The target is an aminomethyltransferase folate-binding domain-containing protein from Anaplasma. The site considered here combines two helical stretches with neighbouring loops, presenting hydrophobic side chains alongside polar and basic groups.

The target sequence, which may be one domain of the protein, is: MFLSQSRGVIKVSGADAAKFLHNITTNDVLQMESPSAVYNLILNSKGRFLFDFFLIKCDKHFLLDCEREAITPIIELLRLYRVVLKVKIKSCDEYSVALDTKQRLGDSGYTKTLEDGTIVFQDPRCVNIGVRYIVPNTSSVQYDMPTLQTNTEYSMLRMVNTIPNCATDMVSGESFPLHFGLDKLNAISHTKGCYTGQEVVARMHRIGAKKTLRTVFSESGISLPQTGEIFVNQQCVGEMITSTENWGLCMLETSKLPTGYVDLSIGDIKLTLQS

The starting design, a 74-residue minibinder, is: DDDDDDELEEDLREFESGGLSLHITNFLLAAAYERRAKVRKKLKKDPSKDNKKALKRYERIIAALKKGKKKAEQ

Computed backbone of the complex, before any changes:
């Protein structure tokens, strides 16, 4: 178990908290049991990505496990709803977020509270990426500082499971969540009522996204470049989004992906497309 | 209290602007109508200055949201 240094926690409480979150986020908040966790997004009205986070339902409130740098922007975005709704939204500096990639609790989003108030939940994106902990500063729960090796191993585990780091891999206000496979990561309910940006998401889901995030790797073990165009023969079919060692996430144009082809390259490096 | 009034005036201007999506505007209108109905019930039992102020607040919110909705539909 190791600290996730980039994460912070927002608390949302009040009689209207569930209704509020349900109307502004992409997942089905009203169907959540207490306790449980879902992966969730906030989009703009044009269906473009703004923020991702884990939403944890507790007995009397919700917690958001989000990028620390997103806390102030999220609170500012949501301030107008407090004019009409009974909600309170605040940063919770009394919590830390820790990860354990080797533990499995149960199904996606399975959540429990430990005796000391620590919340543990199965990562709702994928059971193979492990569990997450929301640790109060009064807790006796022990976690290590991350090392270069632990960070590299976590990045590779994300890439094997086609999980982007949205804060670094997506462009806020520009990227579409369906290009990055966020619906395959359980971020989006296609059967709930209306939410901000839903019309664009629903249309893209119905028609099919023109490009998709895919996992690639070098079988020879050569380290992949962080950026660059990806080719089939001499035709550009996409670009590298991010890489760790010999693994990468790339954005490929759906219509240009050959059936049965494995002859992708970036520079002089041969790439294998993960199925 | 004086800071709350200033924030309300700025929020009402944003509601009136037509810049909010119809989804957000309709959601806030439905919530404001529900809150107004609750305050009206309280006023029947307790016609205090505080309950009268609450009613006036929701009437202003509803009026601003309706104006913004009309702009957004144009």
């Amino acid at each position: 178990m190791f600290l996730s240094q980039s994460r912070g926690v927002i608390k949302v409480s009040g009689a209207d908290a569930a209704k509020f979150l349900h109307n502004i986020t992409t997942n089905d908040v009203l169907q959540m049991e207490s306790p449980s966790a879902v992966y969730n997004l906030i989009l703009n009205s044009k269906g473009r990505f703004l923020f991702d986070f884990f939403l944890i339902k507790c007995d009397k409130h919700f917690l958001l496990d989000c990028e620390r740098e997103a806390i102030t922007p999220i609170i500012e975005l949501l301030r107008l709803y407090r004019v009409v709704l009974k909600v309170k939204i605040k940063s919770c500096d009394e919590y830390s977020v820790a990860l354990d990639t080797k533990q499995r609790l149960g199904d996606s989003g399975y959540t429990k509270t430990l005796e000391d108030g620590t919340i543990v939940f199965q990562d709702p994106r994928c059971v193979n990426i492990g569990v997450r902990y929301i640790v109060p500063n009064t807790s006796s729960v022990q976690y290590d500082m991350p090392t270069l090796q632990t960070n590299t191993e976590y990045s590779m585990l994300r890439m094997v499971n086609t999980i982007p780091n949205c804060a670094t891999d997506m462009v806020s206000g520009e990227s579409f969540p369906l290009h990055f496979g966020l619906d395959k990561l359980n971020a989006i309910s296609h059967t709930k009522g209306c939410y901000t940006g839903q019309e664009v998401v629903a249309r893209m889901h119905r028609i099919g996204a023109k490009k998709t995030l895919r996992t690639v790797f070098s079988e020879s073990g050569i380290s992949l470049p962080q950026t660059g165009e990806i080719f089939v023969n001499q035709q550009c079919v996409g670009e590298m989004i991010t890489s760790t060692e010999n693994w990468g996430l790339c954005m490929l144009e759906t219509s240009k992906l050959p059936t049965g082809y494995v002859d992708l390259s970036i520079g002089d490096i041969k790439l294998t497309l993960q199925s | 209290d004086d800071d709350d009034d200033d924030e309300l005036e700025e929020d009402l201007r944003e509601f009136e602007s037509g810049g909010l999506s119809l989804h957000i505007t309709n959601f806030l209108l439905a919530a404001a109508y529900e809150r107004r109905a609750k305050v009206r019930k309280k006023l029947k039992k307790d016609p205090s200055k505080d309950n009268k102020k609450a009613l006036k607040r929701y009437e202003r919110i509803i009026a601003a949201l309706k104006k913004g909705k009309k702009k957004a539909e144009q």

All structures and effects on binding are computed, and should be read as plausible estimates rather than measurements. Each round mutates the parent sequence, meaning the best design so far.

Round 1 introduces E7G/S21N. Binder E7, in helix 1, has no lasting target contact, while loop residue S21 grazes target S45. The pair is predicted to be neutral and is not retained. N21 packs against target S45 and hydrogen-bonds to it, but that bond may do little more than replace one to water.

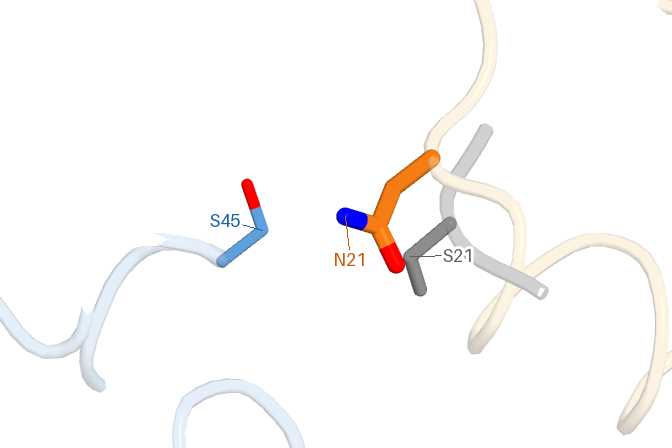
S21N beside target S45, with the old side chain in gray, the new one in orange and the target's residues in blue. Throughout, dashed lines are the polar contacts of just the one model drawn; the description keeps to bonds found in a majority of the models.

Round 2 tests E14L/F27R. Binder E14, in helix 1, rests on target L80, and F27, in helix 2, lies among target K19, N23, Y81 and L85. The variant ranks far lower and is discarded. It cannot be placed reliably on the target, plausibly because arginine brings a positive charge into a partly hydrophobic patch beside target K19, although E14L may contribute.

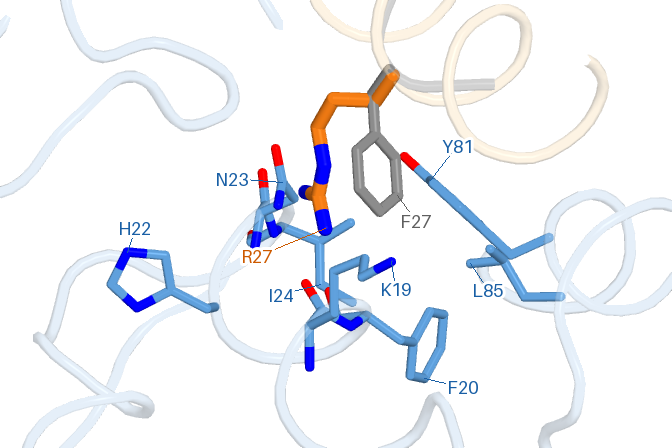
F27R overlaid on the parent pose, among target K19, F20, N23, Y81 and L85.

In round 3 the mutations are D3I/E14I/E16A/R35K. Binder D3, in the N-terminal loop, and E16, in helix 1, lack steady contacts. E14 touches target L80, and R35, in helix 2, forms a salt bridge with target D16 while lying against the like-charged K86. No appreciable change in binding is predicted, and the parent sequence stays. I3 reaches target R82 and V83, I14 still meets L80, and K35 keeps the salt bridge, so the changes at 14 and 35 seem largely to preserve existing interactions.

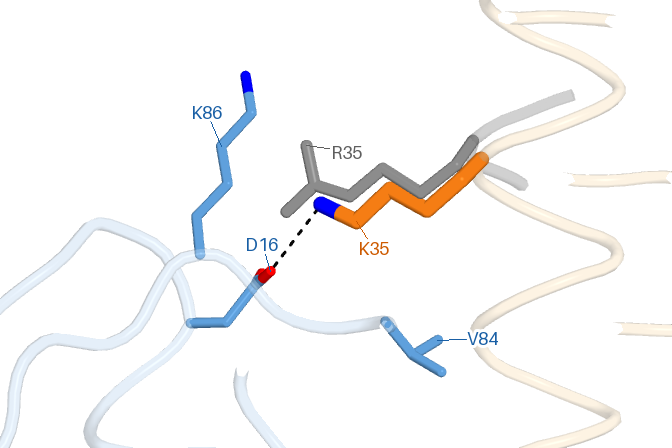
R35K with target D16, V84 and K86.

Round 4 combines D11Q/I24H/L28K/R35T. In binder helix 1, D11 touches target L80 and V83. In helix 2, I24 and L28 share target Y81, L28 also meets V84, and R35 pairs with D16. The set is predicted to destabilize the complex severely and is dropped. No dependable pose emerges. Making two hydrophobic contact residues polar is a likely cause, though no mutation is tested alone.

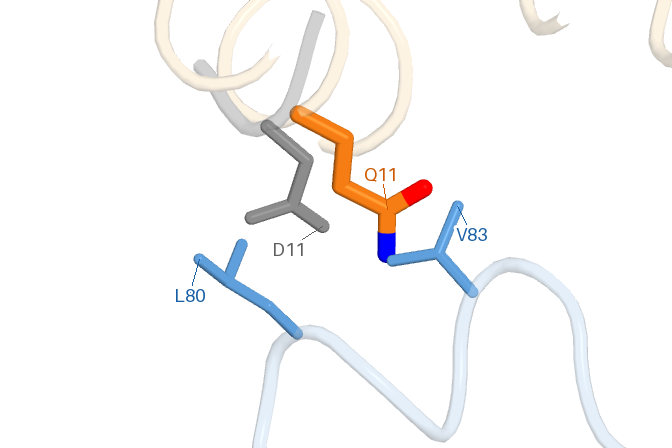
D11Q superimposed on the parent pose, near target L80 and V83.

Round 5 applies F27R/R35L, replacing the binder ring that lies against target K19, N23, Y81 and L85 and the arginine paired with target D16. The design ranks about level with the parent sequence, which is kept. Its pose differs, however: R27 brushes target L50 and S172, while L35 packs against L80 and Y81. The tie therefore seems to reflect another binding mode, and does not show that arginine fits where F27 sat.

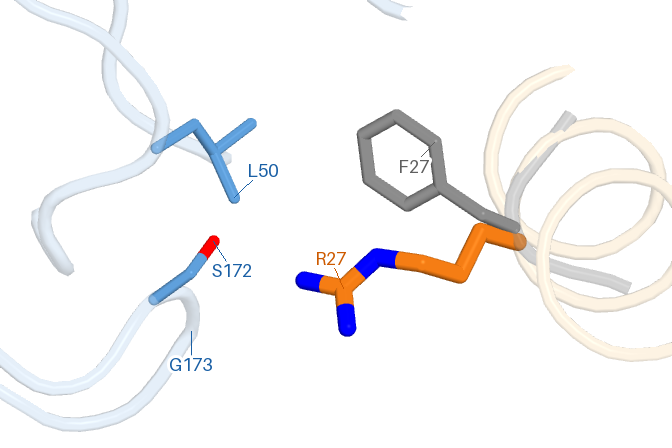
F27R near target L50, S172 and G173, with the old binder laid onto the new pose.

Round 6 makes the single mutation H23G in helix 2. Binder H23 hydrogen-bonds to the backbone of target N23 and lies against C194 and Y195. The change is expected to hurt and is not adopted. The binder's placement becomes uncertain, probably because glycine removes an anchoring side chain and may also loosen the helix.

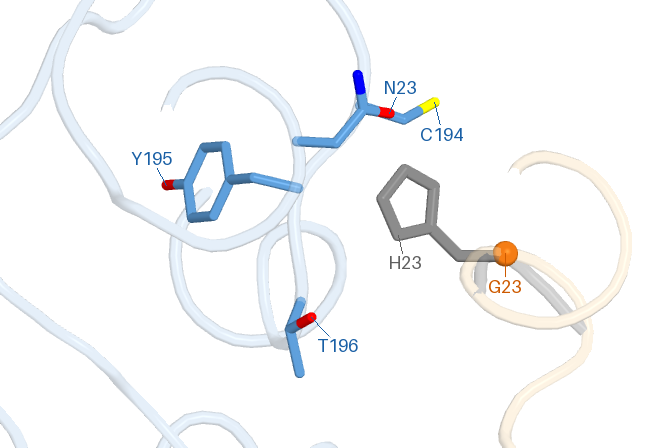
H23G overlaid on the parent pose, with target N23, C194, Y195 and T196.

Round 7 introduces D11H/F15Y at two helix 1 positions that both touch target L80 and V83. This variant is predicted to bind better and becomes the parent sequence. H11 packs against target R79 and L80, while Y15 keeps the old ring's contacts and adds a hydrogen bond to the L80 backbone. Elsewhere, binder H23 gains a bond to the target C194 backbone and binder Y58 replaces L28 against target V84, though binder E34 loses its salt bridge to target K19. Adding a hydroxyl bond without sacrificing packing is an attractive explanation, but the two mutations cannot be separated.

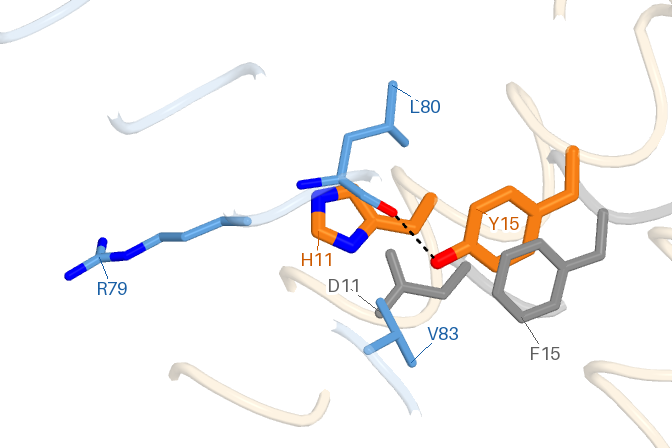
D11H/F15Y with target R79, L80 and V83.

Round 8 examines F27L alone, at a point where the binder's ring contacts target K19, F20, N23 and L85. The mutation is predicted to be strongly deleterious, so F27 stays. With no trustworthy pose for the variant, the inference is that hydrophobicity is insufficient here and that the patch prefers a broad, flat aromatic side chain.

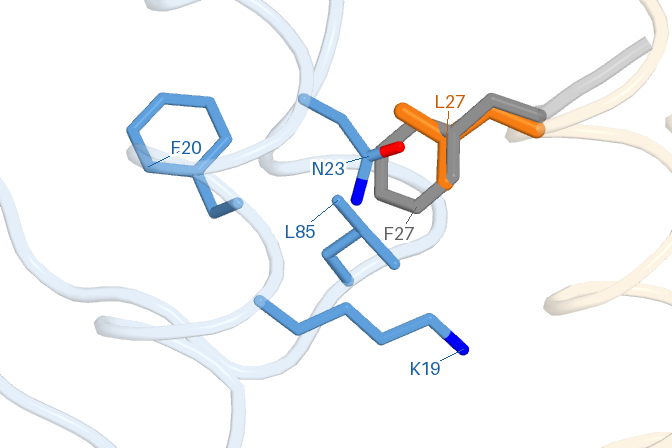
F27L among target K19, F20, N23 and L85.

Round 9 tests L20H/L28I/A32R/R57Y. Binder L20, in the loop before helix 2, and L28 both rest on target Y81. A32, in helix 2, skims target V84, and R57, in helix 3, has no regular partner. Much worse binding is predicted, and the set is rejected. The pose is unresolved, so the cause is uncertain: packing around target Y81 may be disturbed, or arginine may crowd V84.

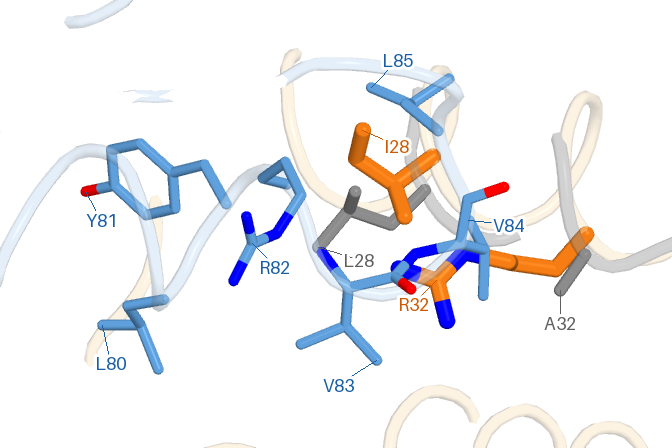
L28I/A32R laid onto the parent pose, beside target residues L80 to L85.

Round 10 makes D3P in the binder's N-terminal loop, where the aspartate has no persistent contact. The mutation is predicted to be beneficial and is carried forward. P3 only grazes target R79, but binder D1 gains a backbone hydrogen bond to target R82. Proline restricts the backbone and may position the terminus for this contact.

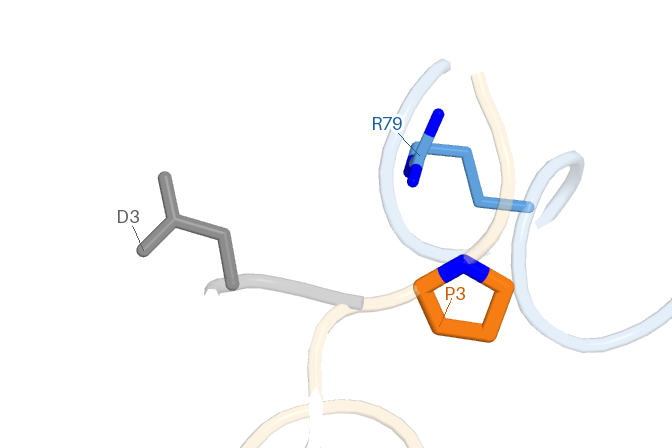
D3P near target R79, with the old binder laid onto the new pose.

Round 11 brings together E14T/L20R/R35Q/R57I. Binder E14 and L20 lie on target L80 and Y81, respectively. R35 now bonds to the target V84 backbone and packs against V84 and K86, while R57 lightly touches V83. The combination is expected to hurt considerably and is set aside. T14 and R20 keep their partners, but Q35 scarcely reaches target V84, and target R79 loses both a salt bridge to binder E7 and packing with H11. These losses may outweigh the new contacts of binder A31 and I61 with target V84.

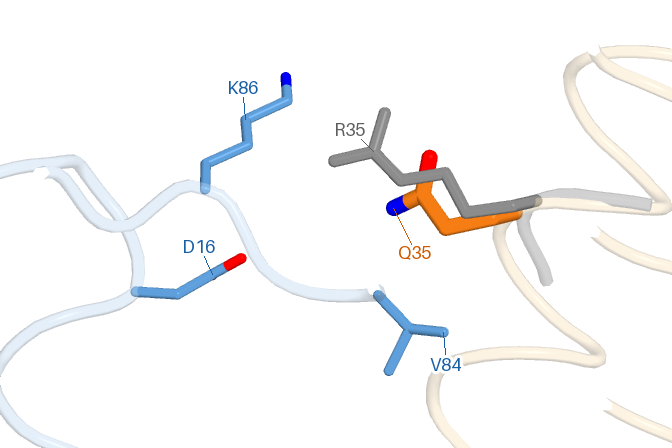
R35Q with target D16, V84 and K86.

Round 12 introduces Y15V/H23Q. Binder Y15 bonds to the backbone of target L80, and H23 to those of target N23 and C194 as well as the N23 side chain. The result ranks far below the parent sequence, which stands. V15 hardly reaches target L80 and V83. Q23 still packs against target C194 and Y195, but trades the histidine's bonds for one to the Y195 backbone. Lost reach and altered hydrogen bonding could both contribute.

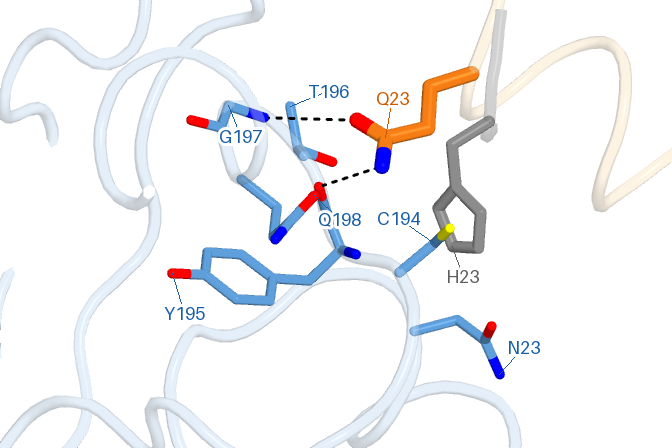
H23Q beside target N23 and residues C194 to Q198.

In round 13 the mutations are L20M/I24L/L28G/R35E. Binder L20, I24 and L28 all contact target Y81, with binder I24 also touching the target's own I24 and L28 touching V83. R35 lies against target V84 and K86. Together the changes are predicted to stabilize the complex, and they enter the parent sequence. M20 and L24 maintain packing on target Y81, G28 only skims V83, and E35 rests on V84. Removing a positive charge beside target K86 may help, although binder K38 now approaches it and the set containing R35Q fared poorly. The contacts do not clearly explain the gain.

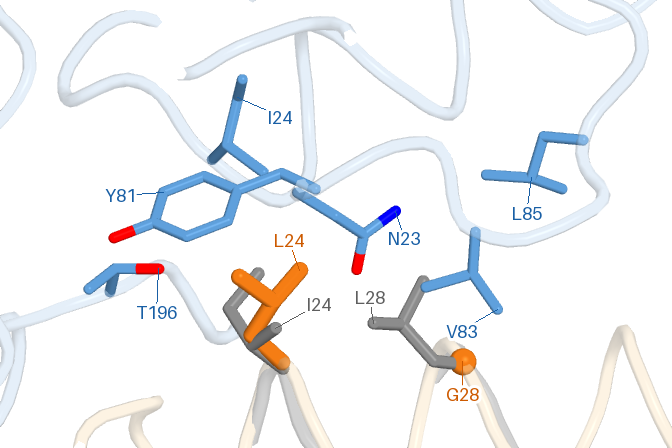
I24L/L28G with target N23, I24, Y81, V83, L85 and T196.

Round 14 tests H23N/E35Y. Binder H23 bridges target N23 and C194 through hydrogen bonds, and E35 touches target V84. The variant is predicted to bind worse and is not kept. Y35 packs against target V84 and K86, but the new asparagine retains only packing on C194, and binder F27 loses contact with target N23. The missing histidine bonds are the likelier cause, in keeping with H23G, though E35Y cannot be excluded.

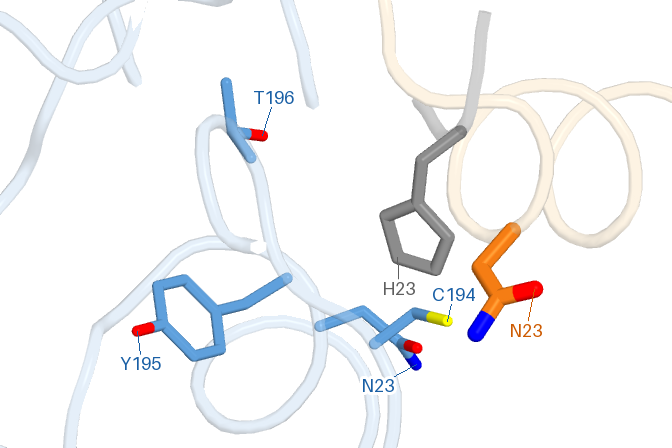
H23N with target N23, C194, Y195 and T196.

The best design is that of round 13, which carries D3P/D11H/F15Y/L20M/I24L/L28G/R35E, ranks far higher than the start and has a confidently predicted interface. Its sequence is: DDPDDDELEEHLREYESGGMSLHLTNFGLAAAYEERAKVRKKLKKDPSKDNKKALKRYERIIAALKKGKKKAEQ

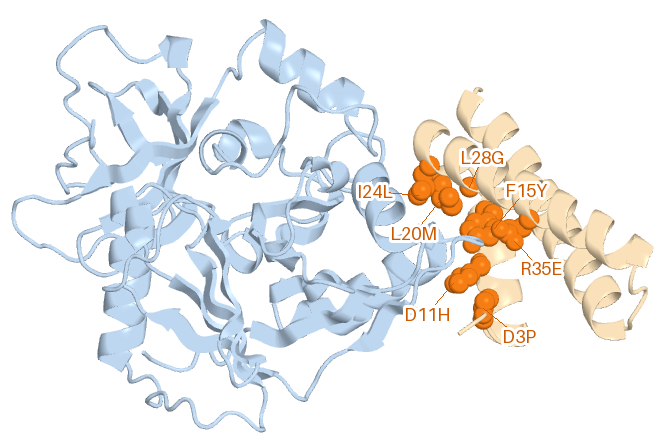
The final complex, with the target in pale blue, the binder in pale orange and side chains that differ from the start as orange spheres.

The predictions favor a binder anchored by histidine at position 23, bonding to target N23 and C194, and phenylalanine at 27, against target K19, F20, N23 and L85. On helix 1 they favor the pairing of H11 with Y15, whose side chain both packs on target L80 and bonds to its backbone. Hydrophobic residues at binder positions 20 and 24 cover target Y81, while proline at 3 accompanies an acidic N-terminal region in which D1 pairs with target R79 and R82, and E7 with R79. Position 35 appears more permissive, and 28 can be glycine in the final context. The predictions argue against replacing H23 or F27, even with chemically related residues, and, less directly, against shortening Y15 or placing polar or basic side chains against target Y81.